Q: What is the target, and where is the site?

A: It is a carrier domain-containing protein from Kitasatospora, and the site spans helices and their adjoining loops. Every structure and binding outcome here comes from computational prediction, not measurement.

Q: The target sequence is: MPESALPAAELPTTALPAAELPAVEPVAPEPVDPEPVDPEPVDPGVRERIRRGVEEVLPRVLGVQLADIPANACFFDDYGLTSSGIVDLVLDIEETLAIQVDVEHLVIDDIRTVDSLTDYVVGHHVDED

The starting antibody Fv is: VH: QVQLVQSGAEVKKPGSSVKVSCKASGYTEYGPDDHWVRQAPGQGLEWIGYIFTFINLIEYNQKFKDKATITADESTNTAYMELSSLRSEDTAVYYCAREVDYEDYWGQGTLVTVSS VL: DIQMTQSPSTLSASVGDRVTITCSASSSIKNLHWYQQKPGKAPKLLIYTASNLASGVPARFSGSGSGTEFTLTISSLQPDDFATYYCHQFNITQNTFGQGTKVEVK

Computed backbone of the complex, before any changes:
Amino acid sequence: MPESALPAAELPTTALPAAELPAVEPVAPEPVDPEPVDPEPVDPGVRERIRRGVEEVLPRVLGVQLADIPANACFFDDYGLTSSGIVDLVLDIEETLAIQVDVEHLVIDDIRTVDSLTDYVVGHHVDED
Amino acid sequence: QVQLVQSGAEVKKPGSSVKVSCKASGYTEYGPDDHWVRQAPGQGLEWIGYIFTFINLIEYNQKFKDKATITADESTNTAYMELSSLRSEDTAVYYCAREVDYEDYWGQGTLVTVSS
Amino acid sequence: DIQMTQSPSTLSASVGDRVTITCSASSSIKNLHWYQQKPGKAPKLLIYTASNLASGVPARFSGSGSGTEFTLTISSLQPDDFATYYCHQFNITQNTFGQGTKVEVK
């Protein structure tokens, strides 16, 4: 698949060159099938952007300030996240990051902490056009 | 404004099964969760389980794990609970309840009577 | 397994009385709710997350507590308040009702 290296791919408004170029232009090529036992490393810039989006949404949904959310805190047991809160969390993440999150495979363990939710979104999103 | 309407009362014989429906009307919001609660005559409330349709999460009270089966049909906005192998001690009013957008709504209750 | 124990099981009171109902959890919880139920009716939410008054609930109802000990208080009992009250621990992973407390006319 040719790299879309022309001026449109350079997106003149980007401040973060590597982060501005999400992977995946999936149209014609064979779908990426996850073959490896170990998943390929995710671009740290992508993960960091998604984590920031998650962290931007959390205070409103949990009703606390971000500084008050330890990295290993359980959203359910420590902050009482409800089913309505889960819906808000996912939808607000999608809006904040301009992505769609595939919830078909979402399980309760994926939404327990900041880290688990970030990892799930990294592995299960597509950019909105 | 959410309204939950449950199916009508049932009289069943021991060993049979029953399926109670809970239809929401006036509301089509994405991702509600539906709970099932029972109350035997003169007794307290007892949680049976719930389904959270946003991620198809289904959880049961361990007491009811082999007794109750909870399902939902998102296209008709209807939740279902089936009780199997009915016994006389399963005689109770069965409620559905829904949390949507931090609001709590209850159906009118369905009396299931298990009698020879 | 979280057990929820209410006290008392039955309480006789008169209009105007201050009524206090307690709920004890076997381990610490965050999402404790209080419900009111009248005969033949579905339960009605009164207090959510220990101390927040649900919409349309009179201000004479209040909730307090955290951790394992919670209290529902009716500051001045009214005729409409004779009912059964349940505490309820509810979140995405845990769900348990207390046994109930019947508040009846003295």

I number each chain sequentially, marking heavy-chain residues H: and light-chain residues L:, with target residues unprefixed. Does H:T28N with H:E29I weaken or strengthen the predicted association?

A: Neither original residue has a lasting target contact. The pair is predicted to strengthen binding and becomes the current lead. The replacements make no lasting contact either, but the binder shifts, bringing H:Phe54 against Leu106 and H:Ile55 against Ile86 and Ile111. The benefit is probably indirect.

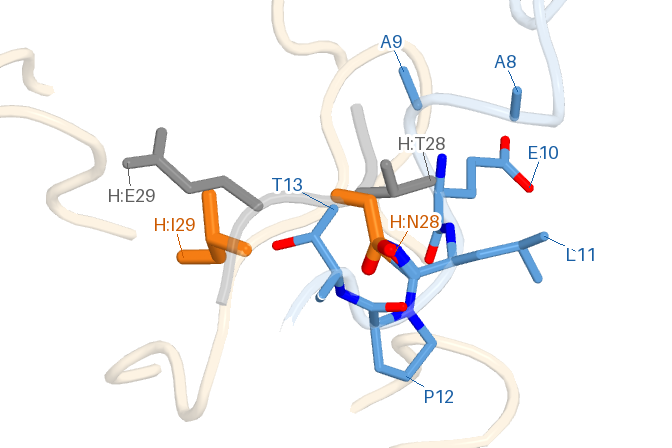
H:T28N and H:E29I near Glu10 and Leu11, with old side chains gray, new ones orange and target residues blue. The close-ups each come from a single predicted structure, whose polar contacts are dashed; a bond that most other predictions lack is treated as absent in the text.

Q: Is H:F52H with L:K30S predicted to bind less well than the current lead?

A: H:Phe52 rests on Ser83 and Ile86, and L:Lys30 on Asp78 and Gly80. Yes, less well, by prediction. Histidine keeps those neighbors and hydrogen-bonds to Ser83's backbone, while serine trades its packing for a bond to Asp77's backbone. H:Asp33 loses its Ser83 bond. The new polar contacts may not repay these losses.

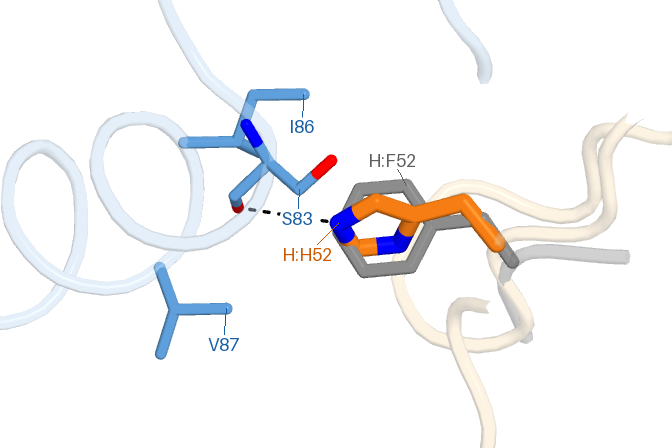
H:F52H beside Ser83, Ile86 and Val87.

Q: My colleague thinks H:Y30R with H:D101H is predicted to bind more poorly. Is that true?

A: H:Tyr30 grazes Val87, and H:Asp101 makes a backbone hydrogen bond to Ser84. No, modelled binding is stronger, and both mutations are kept. Arginine lightly contacts Val87, Leu91, Glu94 and Val103, while histidine brushes Ser84 and Asp88. Adding positive charge and removing negative charge plausibly suits this acidic surface.

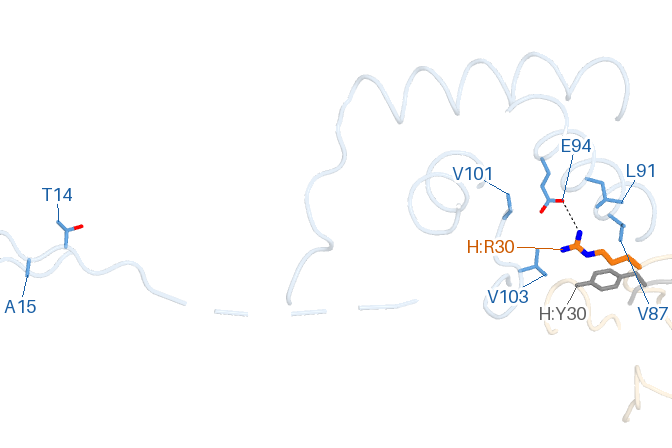
H:Y30R near Val87, Leu91 and Glu94.

Q: What does L:F90N with L:T93Y do to computed affinity?

A: L:Phe90 lies against Pro7 and Thr82, while L:Thr93 just reaches Ile108. Predicted affinity rises, making this the current lead. Asparagine only skims Thr82, but tyrosine meets Phe76 and hydrogen-bonds to Arg112. That combination of ring and polar tip may explain the gain, though the two mutations' effects cannot be separated.

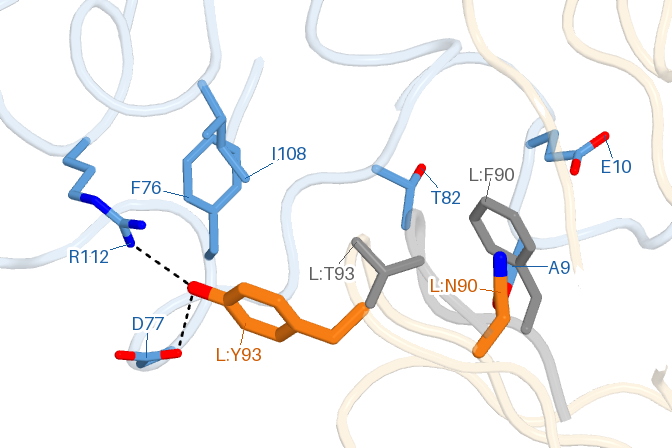
L:F90N and L:T93Y with Phe76, Thr82 and Arg112.

Q: Could you tell me whether H:G31Y with L:K30L improves predicted affinity?

A: H:Gly31 brushes Val87, and L:Lys30 lies along Asp78, Tyr79 and Gly80. No, computed affinity is steady, so the lead stays. Both replacements keep those contacts in a different pose, suggesting that lysine's hydrocarbon stem matters more here than its charge.

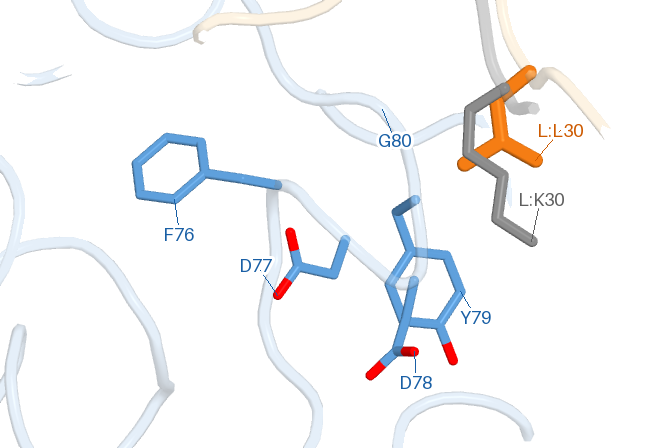
L:K30L beside Asp78, Tyr79 and Gly80.

Q: Does H:I55L with L:K30L weaken or strengthen the modelled association?

A: H:Ile55 nestles among Ile86, Leu106, Val107, Ile108 and Ile111, and L:Lys30 spans Asp78 to Gly80. The pair is predicted to do neither, and is not kept. Each leucine retains its predecessor's partners, so the hydrophobic patch apparently accepts different branching at the same size.

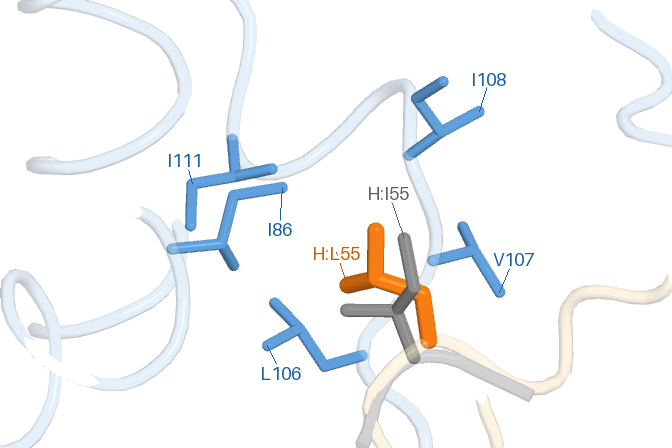
H:I55L among Ile86, Leu106, Ile108 and Ile111.

Q: Would L:Y48N with L:Y93F be expected to bind less well than the current lead?

A: Framework residue L:Tyr48 has no consistent target contact, while L:Tyr93 engages Phe76 and Arg112. Yes, weaker binding is expected. In a changed pose, phenylalanine touches Phe76 and Ile108 but lacks the hydroxyl that bonded to Arg112. That loss is a likely cause, although the framework mutation could act indirectly.

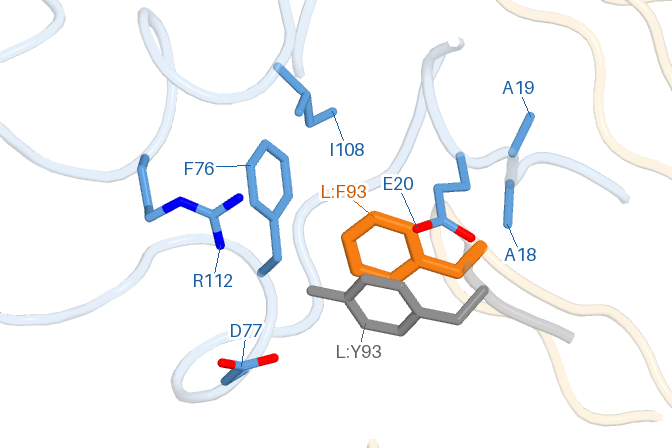
L:Y93F near Phe76, Ile108 and Arg112.

Q: Is H:G31L with H:I55W modelled as a poorer binder, as my colleague suspects?

A: H:Gly31 grazes Val87, and H:Ile55 occupies the patch around Ile86 and Ile108. Yes, this mutant is predicted to be far poorer. Leucine finds no stable partner. Tryptophan bonds to Leu106's backbone but loses Val107, and the binder sits differently. The large ring may fit this patch badly.

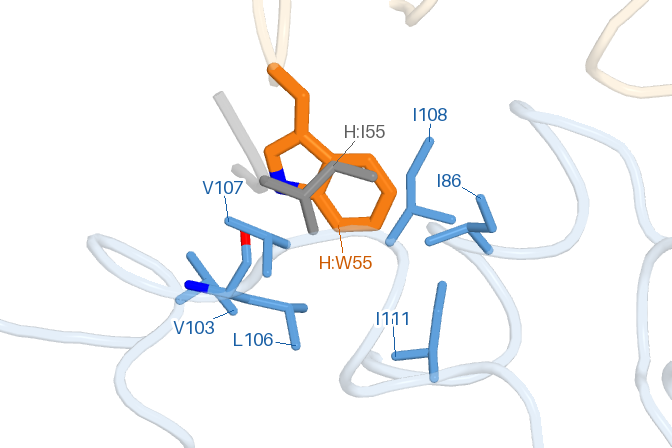
H:I55W with Ile86, Leu106 and Val107.

Q: What does H:I55G with H:Y105Q do to predicted affinity?

A: H:Ile55 covers that same patch, whereas H:Tyr105 has no regular partner. The pair lowers computed affinity. Glycine scarcely reaches Leu106 and Ile108, and L:Ile92 and L:Tyr93 lose packing too. New bonds from H:Asn56 to the target backbone apparently cannot replace the lost hydrophobic burial.

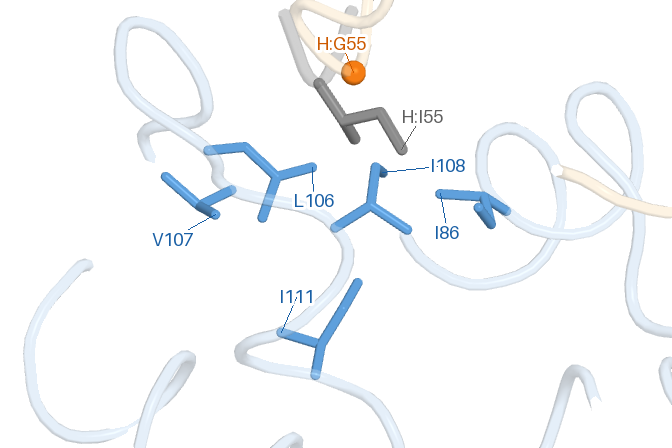
H:I55G near Leu106, Ile108 and Ile111.

Q: Can you say whether H:D33G with H:F54R improves computed affinity?

A: H:Asp33 hydrogen-bonds to Ser83, and H:Phe54 presses against Ile86, Val87, Val90, Val103 and Leu106. No, predicted affinity drops sharply. Glycine loses Ser83, and in a new pose arginine contacts Leu91 and forms a salt bridge with Glu94. That seems poor compensation for losing both a polar anchor and the hydrophobic cluster.

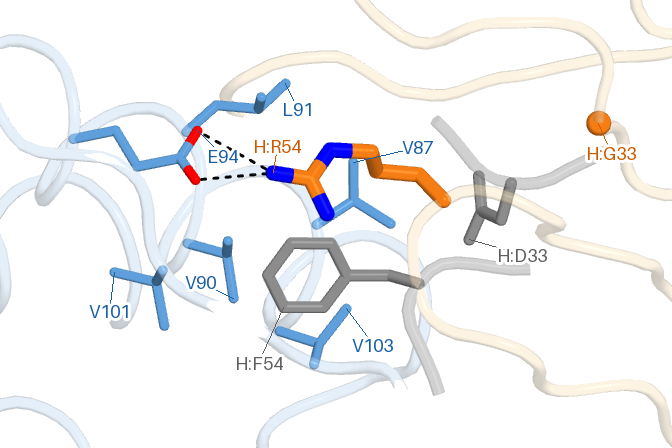
H:F54R and H:D33G, with Val87, Leu91 and Glu94.

Q: Does H:F54L with H:N56R weaken or strengthen the predicted association?

A: H:Phe54 sits in that cluster, while H:Asn56 skims Glu104 and Leu106. The pair does neither in the model, so the lead stands. With the binder repositioned, leucine retains Val87, Val103 and Leu106, and arginine bonds to the backbones of Glu104 and Leu106. A smaller hydrophobic residue may suffice, or arginine may offset its cost.

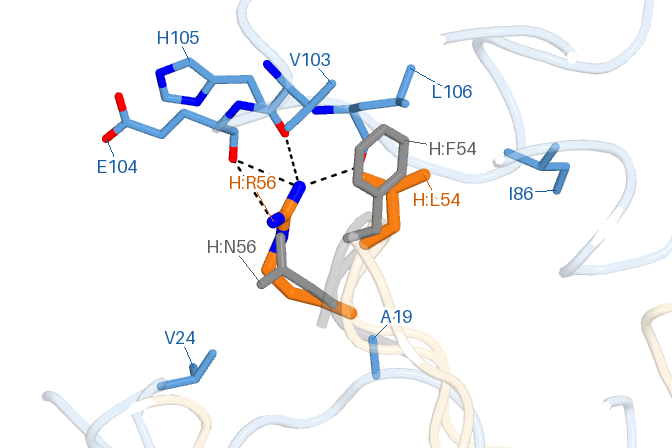
H:F54L and H:N56R beside Val103, Glu104 and Leu106.

Q: Is H:D104W with L:I92V predicted to bind less well than the current lead?

A: H:Asp104 lacks a persistent contact, and L:Ile92 touches Phe76, Thr82, Ile86 and Ile108. No, the mutant is expected to bind about as well, leaving the lead unchanged. Tryptophan gains no partner, and valine keeps only Phe76 and Ile108. New bonds from H:Glu99 to Thr82 and Ser84 may balance the reduced packing.

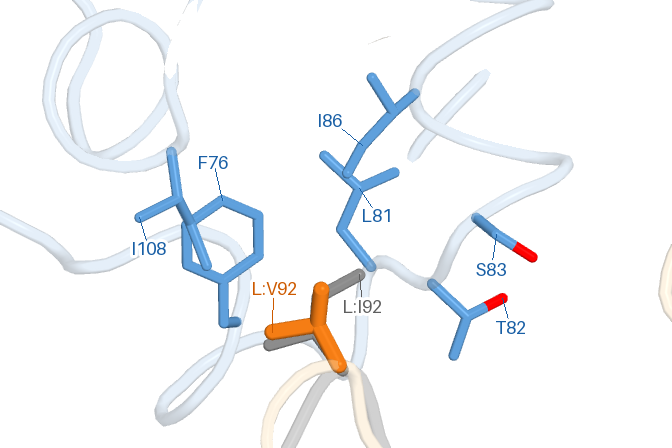
L:I92V among Phe76, Thr82, Ile86 and Ile108.

Q: My colleague thinks predicted binding is poorer for H:D33E with L:Y93V. Do you agree?

A: H:Asp33 bonds to Ser83, and L:Tyr93 holds Phe76 and Arg112. Yes, modelled binding is much weaker. Glutamate preserves the Ser83 bond in an altered pose, but valine loses both of tyrosine's partners. This again points to the tyrosine, though the longer glutamate could contribute.

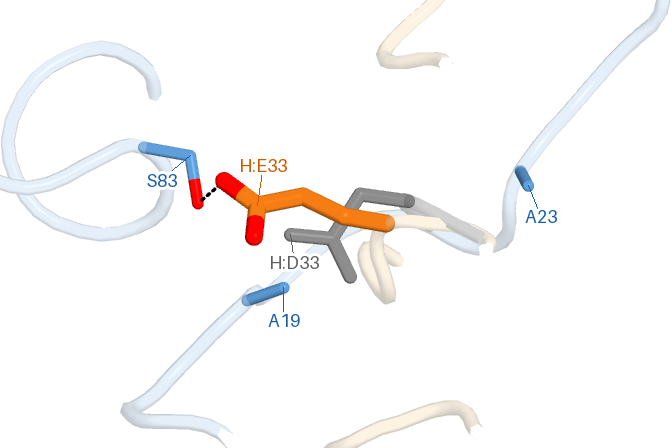
H:D33E near Ser83.

Q: What does H:G31F with H:E99M do to modelled affinity?

A: H:Gly31 and H:Glu99 make only glancing contact, with Val87 and Ser84 respectively. Predicted affinity falls. Phenylalanine brushes Leu11, methionine has no firm contact, and H:Phe54 loses Leu106 while H:Pro32 and H:Leu57 gain packing. These mixed changes do not clearly explain the drop.

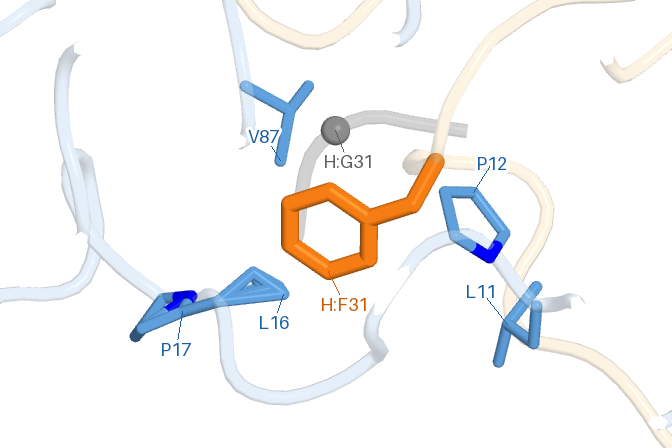
H:G31F with Leu11 and Val87.

Q: Could you tell me whether H:F54G with L:N95M improves predicted affinity?

A: H:Phe54 covers the cluster around Val87 and Val103, while L:Asn95 has no settled contact. No, computed affinity drops steeply. This mutant cannot be placed reliably on the target, so its contacts are unknown. Removing the phenylalanine's hydrophobic surface is a plausible cause.

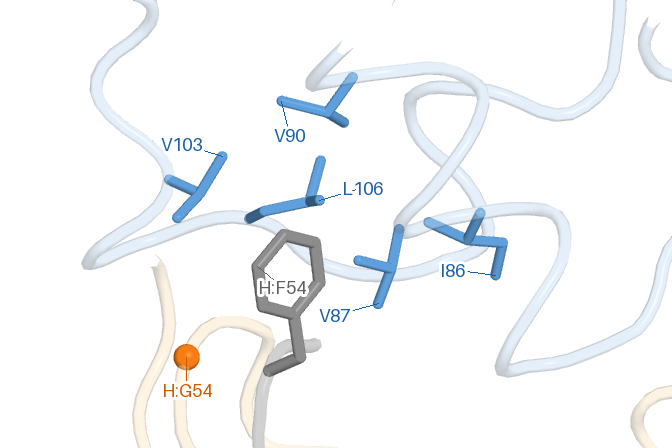
H:F54G with Ile86, Val87, Val90, Val103 and Leu106.

Q: Which design comes out best overall?

A: The one carrying H:T28N, H:E29I, H:Y30R, H:D101H, L:F90N and L:T93Y. It is predicted to bind far better than the start, with a confidently modelled interface in which H:Arg30 rests on Leu91 and forms a salt bridge with Glu94.

Its sequence is: VH: QVQLVQSGAEVKKPGSSVKVSCKASGYNIRGPDDHWVRQAPGQGLEWIGYIFTFINLIEYNQKFKDKATITADESTNTAYMELSSLRSEDTAVYYCAREVHYEDYWGQGTLVTVSS VL: DIQMTQSPSTLSASVGDRVTITCSASSSIKNLHWYQQKPGKAPKLLIYTASNLASGVPARFSGSGSGTEFTLTISSLQPDDFATYYCHQNNIYQNTFGQGTKVEVK

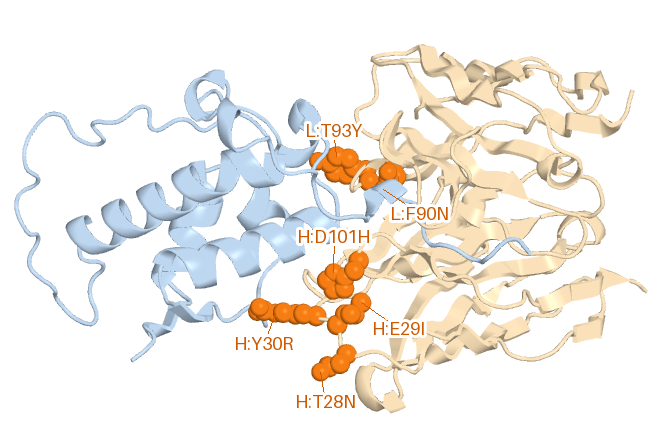
The whole final complex, with the target pale blue, the binder pale orange and side chains that differ from the start as orange spheres.

Q: What does this target want from a binder?

A: The predictions favor a hydrophobic center, with H:Phe54 on the Val87 and Val103 cluster and H:Ile55, or leucine, between Ile86, Leu106 and Ile111. H:Phe52 and L:Ile92 extend that packing. Around it the predictions favor a tyrosine at L:93 to reach both Phe76 and Arg112, a hydrogen-bond acceptor such as H:Asp33 for Ser83, positive charge at H:30 near Glu94, and lysine or leucine at L:30 along Asp78 to Gly80.

They disfavor glycine or arginine at H:54, glycine or tryptophan at H:55, and removing the hydroxyl or ring of L:Tyr93. Because the mutations come in pairs, each single-position preference remains an inference.